The binder covers a surface made mostly of loops, bordered by a few strand residues, on a Cupin 2 conserved barrel domain protein from Bacillales. The binder is a 117-residue nanobody (VHH), numbered sequentially along its chain. All structures here are modeled, and every statement about binding is a prediction drawn from the modeled interface rather than a measurement.

Target sequence: MAFYTIDSLPKRETAPGRLNPVLQGQYMTAVTMRPTPAAKVPVHSHAEETIGVVIEGYVDLEIDGEAKRVSKGEFYHIPPGTPHSANGGEGLVVEFFGPPRADLTQS

Starting nanobody: EVQLVESGGGLVQTGGSLRLSCTASGSISSFNSMGWYRQVPGTQYELVAGITKRGSIYYEDSVKGRFTISRDNAKNTLYLQMNSLKPEDTGMYYCAGYSSSSARPSWGQGTQVTVSS

Predicted structure:
Amino acid sequence: MAFYTIDSLPKRETAPGRLNPVLQGQYMTAVTMRPTPAAKVPVHSHAEETIGVVIEGYVDLEIDGEAKRVSKGEFYHIPPGTPHSANGGEGLVVEFFGPPRADLTQS
Amino acid sequence: EVQLVESGGGLVQTGGSLRLSCTASGSISSFNSMGWYRQVPGTQYELVAGITKRGSIYYEDSVKGRFTISRDNAKNTLYLQMNSLKPEDTGMYYCAGYSSSSARPSWGQGTQVTVSS
């Protein structure tokens, strides 16, 4: 099948008790997230490149020391190895990872 | 994949203390960042405290002055010292580690903390 809705995507556990819709491609993974104001991720880095887009609401991010509220219709880019943190949000965000998140294909 | 195992949870009265431990199957020096999360049933996960490999520390406002995060490289263990506990600190506490090799964080199965009035 080539066409999906968020509701049709398989859900994968990204945290204990949290399921996120995932679209796994050959070279990239798309992860759908619904952040909350309390949801935060400490500053960290990883090898996967990330491109994100806010579909609804916002996400508060710090990328390579620059903090910004990313709002509906806006994109962000986290190059490989770039330190970043998340300081909460609301709504709907899609993140694309390359290379693919192999951990999300094992169910 | 490095496995993380949390311990030290339990039942404690308001005003009491607990020390949580998180032991890694591999070296904790492999993580560029580590942290403690908690989840109260029916609520979202909350980052409680974080510590980077370089020693920068984050605390959620509600726990500042009461909780202390630390790491002991010799024991390969991350700690959370929790003092002056309140009923709202009740929840399942998870240790998480972030490595440069993957966007997937490592985390354990959690340890329950219950604070009675």

In the starting model, the nanobody's CDR1 lies against target residues Val43 to Ser45, and its CDR3 reaches from target Val41 to Glu48 and across to Phe97, Arg101 and Asp103. CDR2 and the framework meet target Lys40, and the framework also covers target Thr14 to Pro16. Each step mutates the nanobody and is compared with the parent sequence, the best design up to that point.

## Step 1: positions 98 and 101

The Tyr98His and Ser101Ala variant is predicted to bind less well. In the parent's CDR3, Tyr98 rests against target Val41, Pro42 and His44, while Ser101 only grazes target Glu48. The smaller, more polar histidine may cover that patch poorly, but the variant has no reliable pose to show this. Neither mutation is kept.

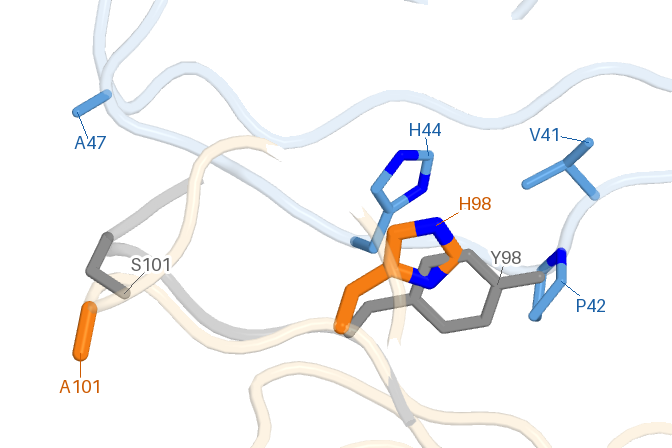
Tyr98His and Ser101Ala laid onto the parent's pose by target Val41, Pro42, His44 and Ala47, with old side chains gray, new ones orange and target residues blue. Each close-up shows one of several predicted models, with close polar atoms joined by dashes; some don't hold up in repeat predictions, and the text doesn't count them.

## Step 2: positions 32 and 103

For Asn32Thr with Ala103Tyr, the model expects binding to hold about level. Asn32 in CDR1 originally lies against target His44 and hydrogen-bonds to Ser45. Ala103 in CDR3 nestles among target His46, Phe97 and Arg101, its backbone bonded to Glu48. The variant docks differently, with Thr32 brushing target Asp64 and Pro79 and Tyr103 finding no steady partner, so the tie does not show that tyrosine fits the original site. The parent stays.

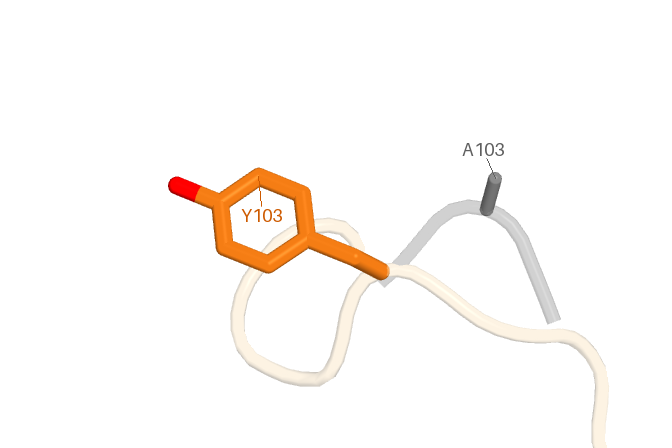
Ala103Tyr, with the old binder laid onto the new pose and no target residue near enough to draw.

## Step 3: positions 58 and 98

Tyr58Phe with Tyr98Asp lowers predicted affinity. Phenylalanine lacks the hydroxyl that lets Tyr58, in CDR2, hydrogen-bond to target Lys40. The binder shifts pose, placing Phe58 against target His46, Ala47 and Gly81. Asp98 bonds to target His77 but sits near Glu49, where like charges probably repel. The pair is dropped.

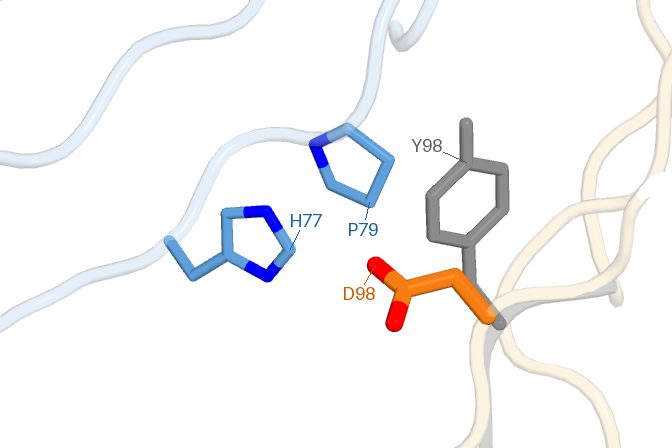
Tyr98Asp near target His77 and Pro79, with the old binder laid onto the new pose.

## Step 4: positions 32 and 98

Binding-wise, the Asn32His and Tyr98Pro variant is predicted to be severely impaired, and it is set aside. The mutations replace the amide that bonds to target Ser45 and the ring that covers target Val41, Pro42 and His44. Proline also constrains the backbone and might distort CDR3, though no dependable pose emerges.

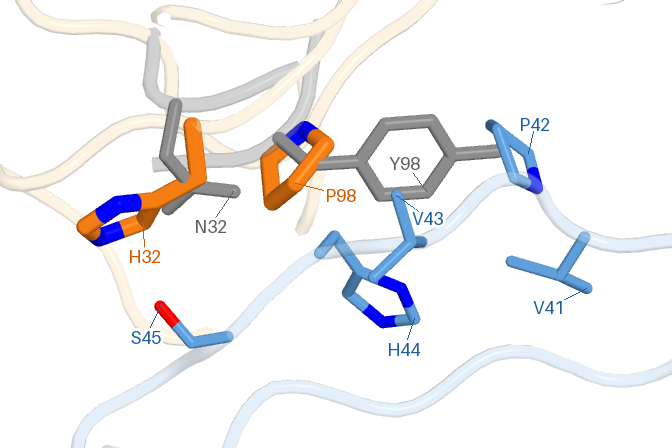
Tyr98Pro and Asn32His laid onto the parent's pose along target Val41 to Ser45.

## Step 5: positions 33 and 98

For Ser33Asn with Tyr98Phe, the model expects binding to fall sharply. Ser33 in CDR1 hydrogen-bonds to the backbone of target Val43 and touches His44, and the longer asparagine may not suit that spacing. Phe98 retains the ring and loses only a hydroxyl. The model cannot place the variant with confidence, so the cause stays open and the parent is retained.

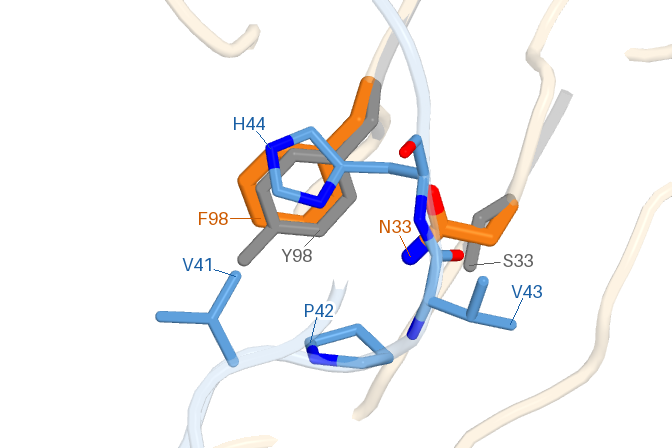
Ser33Asn and Tyr98Phe laid onto the parent's pose beside target Val41 to His44.

## Step 6: positions 58 and 103

Tyr58Ser with Ala103Phe brings a large drop in predicted affinity and is discarded. Serine is probably too short to reach target Lys40 as Tyr58 does, while phenylalanine puts a ring where a methyl group meets target His46, Phe97 and Arg101. The pose is uncertain, and either change could be responsible.

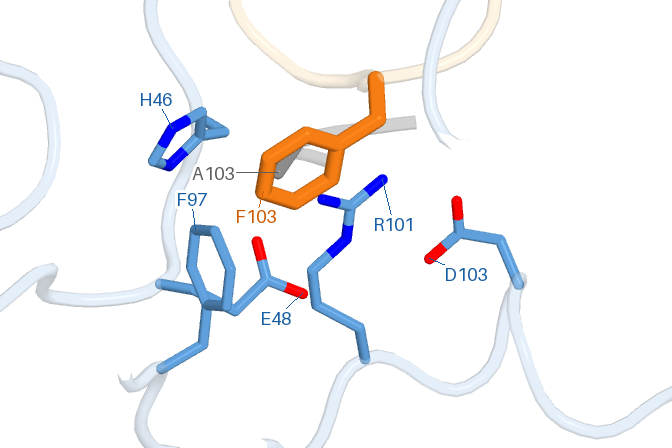
Ala103Phe with target His46, Glu48, Phe97, Arg101 and Asp103.

## Step 7: positions 33 and 104

The Ser33His and Arg104Ile variant is predicted to have impaired binding. Histidine may crowd the spot where Ser33 meets the backbone of target Val43. In CDR3, isoleucine removes the positive charge of Arg104, which lies against the acidic target Asp103. No trustworthy pose is available to check either idea, and the parent stands.

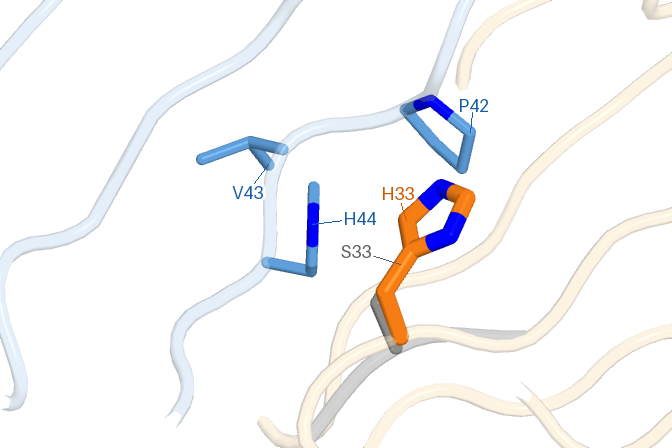
Ser33His laid onto the parent's pose next to target Pro42, Val43 and His44.

## Step 8: positions 101 and 103

For Ser101Phe with Ala103Val, the model expects much weaker binding. Both mutations add nonpolar bulk to CDR3, one at the edge of the charged target Glu48 and the other against target His46, Phe97 and Arg101. Even valine may be too large there, but the mutations are not separated and the docking is unresolved. Neither is carried forward.

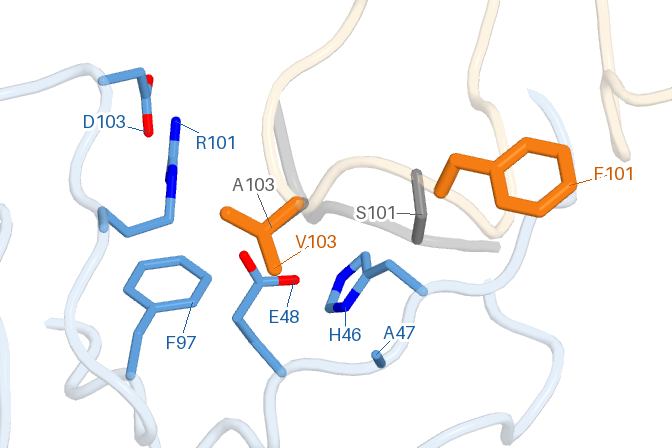
Ala103Val and Ser101Phe laid onto the parent's pose near target His46, Glu48, Phe97 and Arg101.

## Step 9: positions 33 and 102

With Ser33Thr and Ser102Arg, predicted affinity is far lower. Threonine retains a hydroxyl like the one Ser33 offers the backbone of target Val43. Arginine is the more drastic change, putting a long, charged chain in CDR3 where Ser102 just skims target His46 and Glu48. The variant settles into no clear pose, and the parent is unchanged.

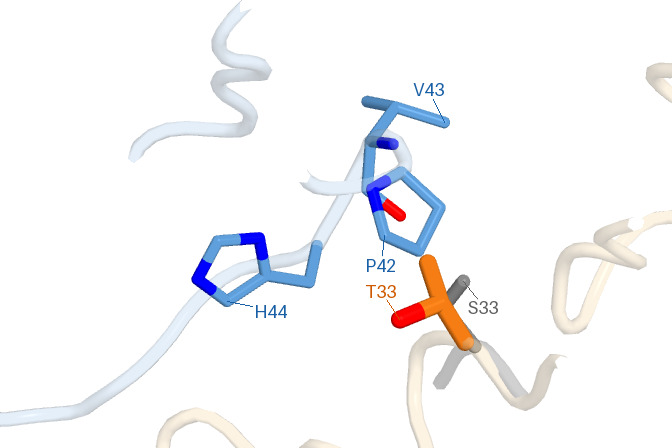
Ser33Thr laid onto the parent's pose beside target Pro42, Val43 and His44.

## Step 10: positions 100 and 104

Binding-wise, the Ser100Gly and Arg104Lys variant is predicted to be poorer, and it is not adopted. Gly100 keeps the CDR3 backbone hydrogen bond to the backbone of target Ala47, and Lys104 still lies against target Asp103. The contacts therefore do not explain the loss, although glycine could make the loop more flexible.

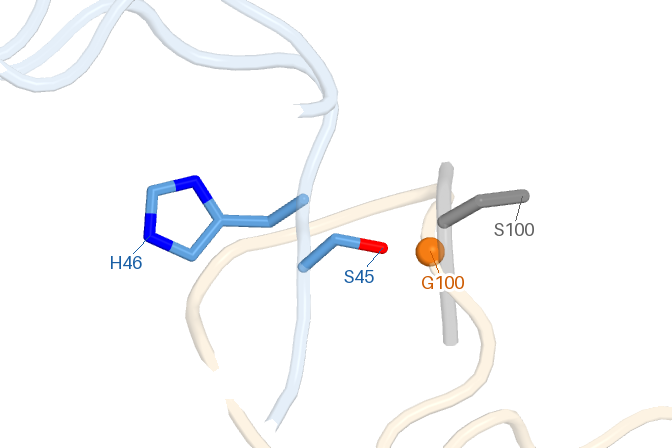
Ser100Gly beside target Ser45 and His46.

## Step 11: positions 32 and 100

For Asn32Met with Ser100Ile, the model expects binding to fall. Methionine cannot reproduce the hydrogen bonds from Asn32 to target Ser45, and in the altered pose it only brushes target Asp64 and His77. Ile100 loses the backbone link to target Ala47 and gains no lasting contact. Nonpolar side chains seem a poor match for this polar stretch, and the parent remains.

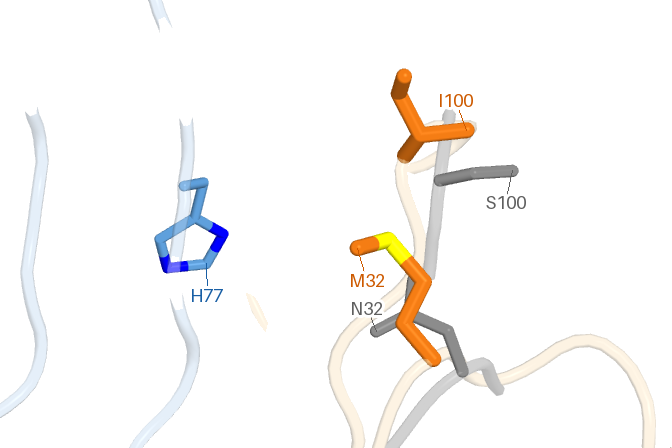
Asn32Met and Ser100Ile with target His77, the old binder laid onto the new pose.

## Step 12: positions 102 and 104

Ser102Asp with Arg104Tyr reduces predicted affinity and is rejected. The pair adds a negative charge near target Glu48 and removes a positive one beside target Asp103. Both changes plausibly suit these acidic neighbors less well, although the model offers no firm pose.

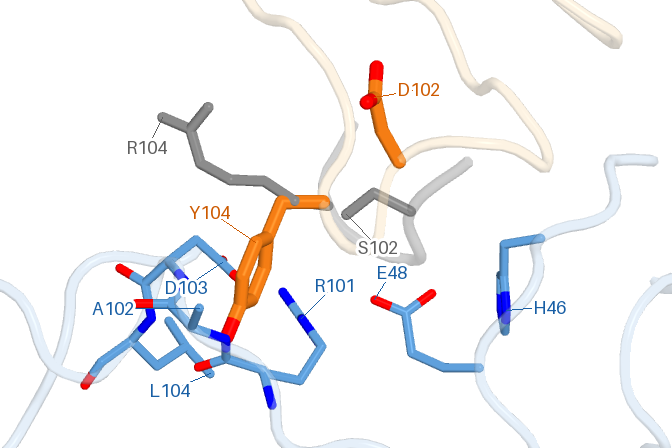
Arg104Tyr and Ser102Asp laid onto the parent's pose near target His46, Glu48, Arg101 and Asp103.

## Step 13: positions 98 and 104

The Tyr98Glu and Arg104His variant is predicted to bind far more weakly. Glutamate brings a charge to the largely nonpolar patch around target Val41 and Pro42, and histidine is a shorter, mostly neutral partner for target Asp103. These explanations are tentative because the variant's placement is unreliable. The parent is kept.

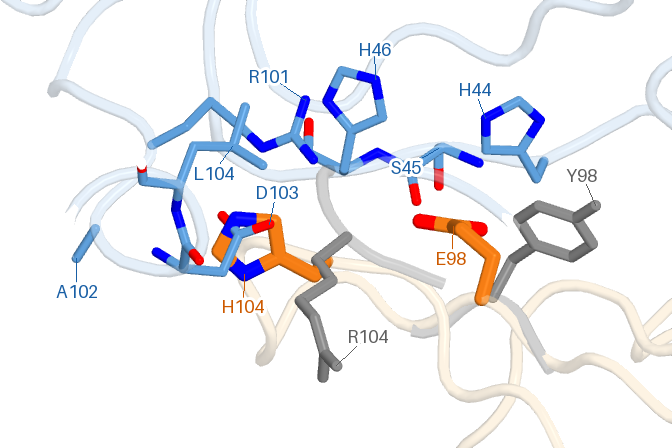
Tyr98Glu and Arg104His laid onto the parent's pose near target His44, His46, Arg101 and Asp103.

## Step 14: positions 33 and 56

For Ser33Thr with Ser56Arg, the model expects binding to rise. Thr33 keeps the hydrogen bond to the backbone of target Val43 and, with its extra methyl group, now packs against Pro42 and Val43 as well as His44. In CDR2, Ser56 has no steady contact, whereas the longer Arg56 reaches target Val43. Binder Pro105 also comes to rest on target Ala15, while framework Tyr37 and Tyr45 lose their bonds to the backbones of target Lys40 and Pro16.

Closer packing around target Val43 probably accounts for the gain. Ser33Thr also appears in the much poorer variant of step 9, so its partner mutation matters, and neither change can be credited alone. Both enter the parent sequence.

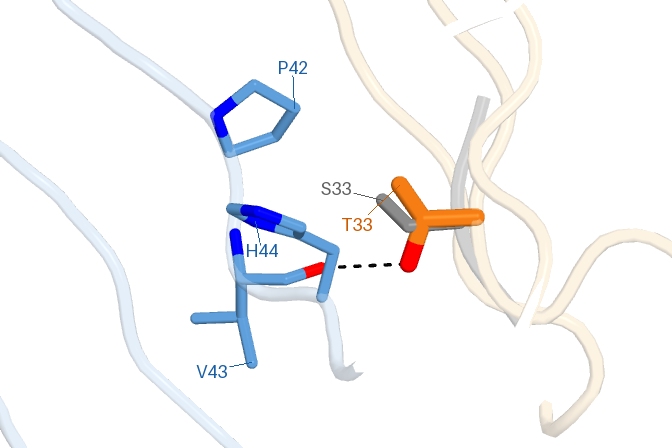
Ser33Thr against target Pro42, Val43 and His44.

## Step 15: positions 98 and 105

Tyr98Ser with Pro105Trp raises predicted affinity. Ser98 withdraws from target Val41 and Pro42 and only grazes His44 and Ser45. At CDR3 position 105, where proline touches target Ala15, tryptophan instead covers target Val41, Pro42 and His44, the patch that Tyr98 vacates. The small serine probably makes room for the broad indole ring. Earlier substitutions at 98 come with no such replacement, which may be part of why they fare poorly.

Framework Tyr37 and Tyr45 regain their bonds to the target backbone, and Tyr45 adds packing on target Ala15. Binder Asn32 loses its bond to the backbone of target Ser45, binder Gln44 a bond to target Thr36, and binder Leu47 its contact with target Val41. Both mutations join the parent sequence.

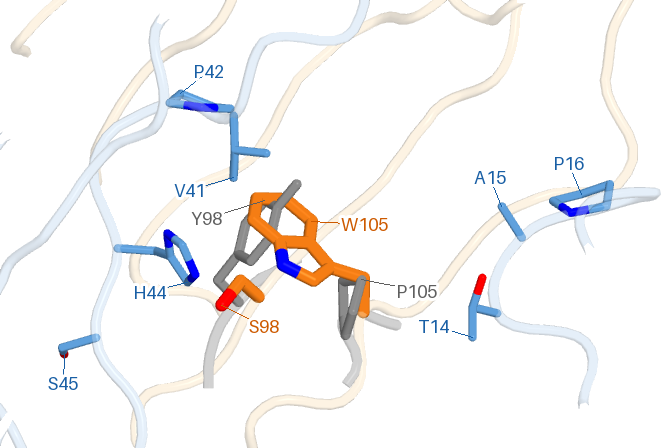
Pro105Trp and Tyr98Ser with target Ala15, Pro16, Val41, Pro42 and His44.

## Step 16: positions 33 and 103

Binding-wise, the Thr33His and Ala103Trp variant is predicted to be greatly impaired. Histidine replaces the compact threonine fitted against target Pro42 and Val43, and tryptophan replaces the alanine tucked against target His46, Phe97 and Arg101. Crowding is plausible at both sites, though no convincing pose results. Neither mutation is kept.

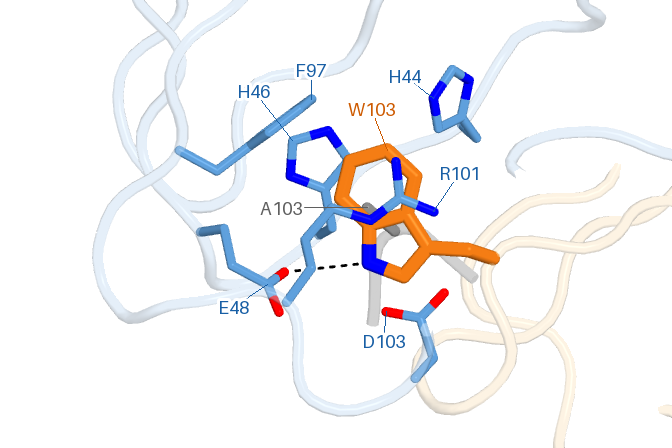
Ala103Trp among target His44, His46, Glu48, Phe97, Arg101 and Asp103.

## Step 17: positions 56 and 103

For Arg56Glu with Ala103Phe, the model expects a steep fall in binding. Glutamate shortens the side chain that reaches target Val43 and reverses its charge. Phenylalanine at 103, shared with the poor variant of step 6, again suggests too little room by target His46 and Phe97. The pose is undetermined, and the parent stays.

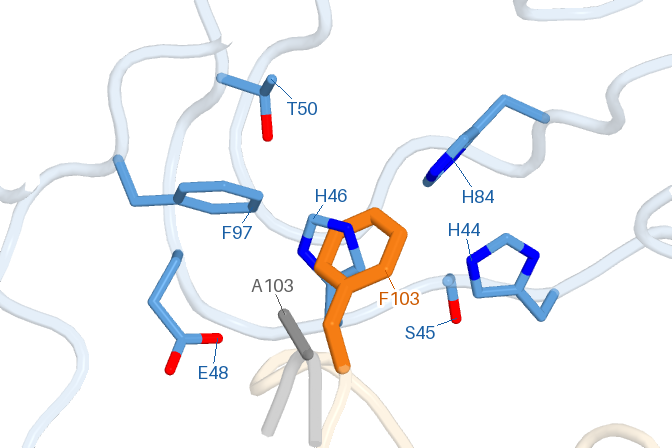
Ala103Phe laid onto the parent's pose near target His44, His46, Glu48, His84 and Phe97.

## Step 18: positions 52 and 100

Thr52Gly with Ser100His leaves predicted affinity much lower. In CDR2, glycine gives up only the light touch of Thr52 on target Val43. His100 keeps the backbone bond to target Ala47 and adds a hydrogen bond to Ser45. Binder Asn32 regains the backbone of target Ser45, and binder Ser98 settles against target His44. These apparent gains do not account for the outcome, and the pair is dropped.

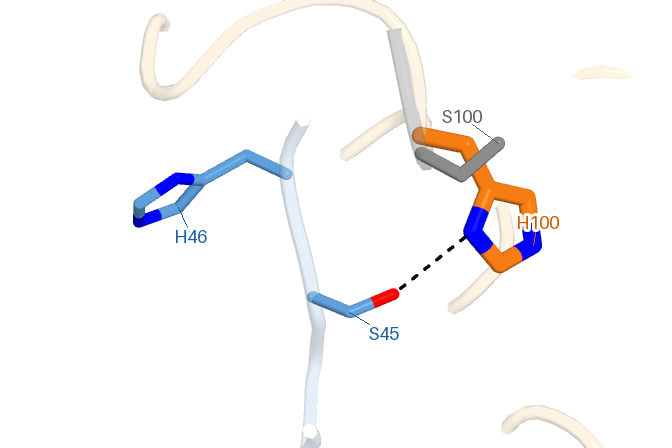
Ser100His next to target Ser45 and His46.

## Step 19: positions 98 and 100

The Ser98Leu and Ser100Ala variant is predicted to bind much less well, so the parent is retained. Leucine, in place of a serine at the margin of target His44 and Ser45, may compete for the space that binder Trp105 now fills. Alanine removes a hydroxyl from the residue whose backbone pairs with target Ala47. Without a secure pose, the loss cannot be assigned to either.

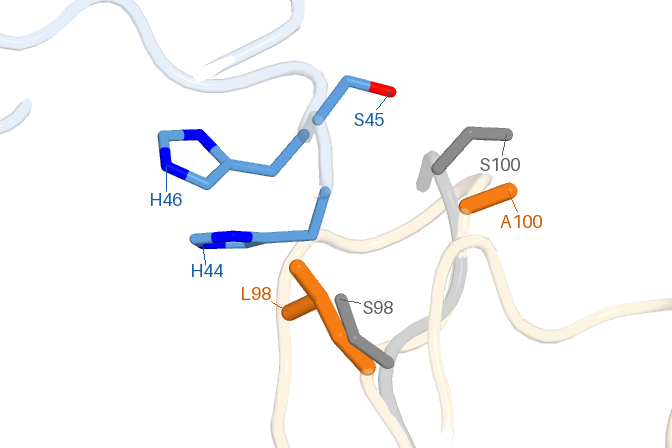
Ser100Ala and Ser98Leu laid onto the parent's pose beside target His44, Ser45 and His46.

## The resulting design and what the target favors

The best design is that of step 15, carrying Ser33Thr, Ser56Arg, Tyr98Ser and Pro105Trp. It is predicted to bind far better than the starting nanobody, with moderate confidence in the modeled interface.

Final nanobody: EVQLVESGGGLVQTGGSLRLSCTASGSISSFNTMGWYRQVPGTQYELVAGITKRGRIYYEDSVKGRFTISRDNAKNTLYLQMNSLKPEDTGMYYCAGSSSSSARWSWGQGTQVTVSS

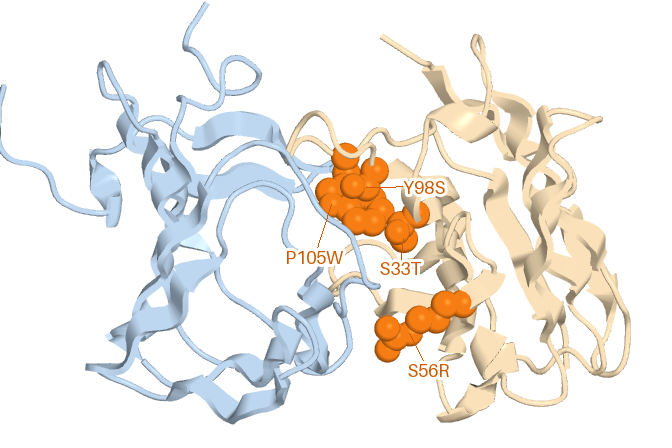
The whole final complex, with the target pale blue, the binder pale orange and side chains that differ from the start shown as orange spheres.

Because mutations always come in pairs, preferences at single positions are inferences. The predictions favor close packing over the target's Val41 to His44 stretch. This is supplied by a large aromatic residue at binder position 105 together with a small one at 98, a compact hydroxyl-bearing residue at 33, and a long side chain at 56 that reaches target Val43.

Elsewhere they favor keeping what is already there. In CDR3, that means Ser100 for the backbone pairing with target Ala47, serines at 101 and 102, the small Ala103 against target His46, Phe97 and Arg101, and Arg104 beside target Asp103. Binder Tyr37 and Tyr58 provide hydrogen bonds to target Lys40, binder Leu47 packs on target Lys40 and Pro42, and binder Tyr45, Tyr94 and Trp107 form an aromatic cover around target Pro16.

The predictions argue against added bulk at binder position 103, where every substitution tried comes with a changed or unreliable pose. They also disfavor histidine or asparagine at 33, acidic residues at 98, and removing the ring at 98 without another to cover target Val41, Pro42 and His44.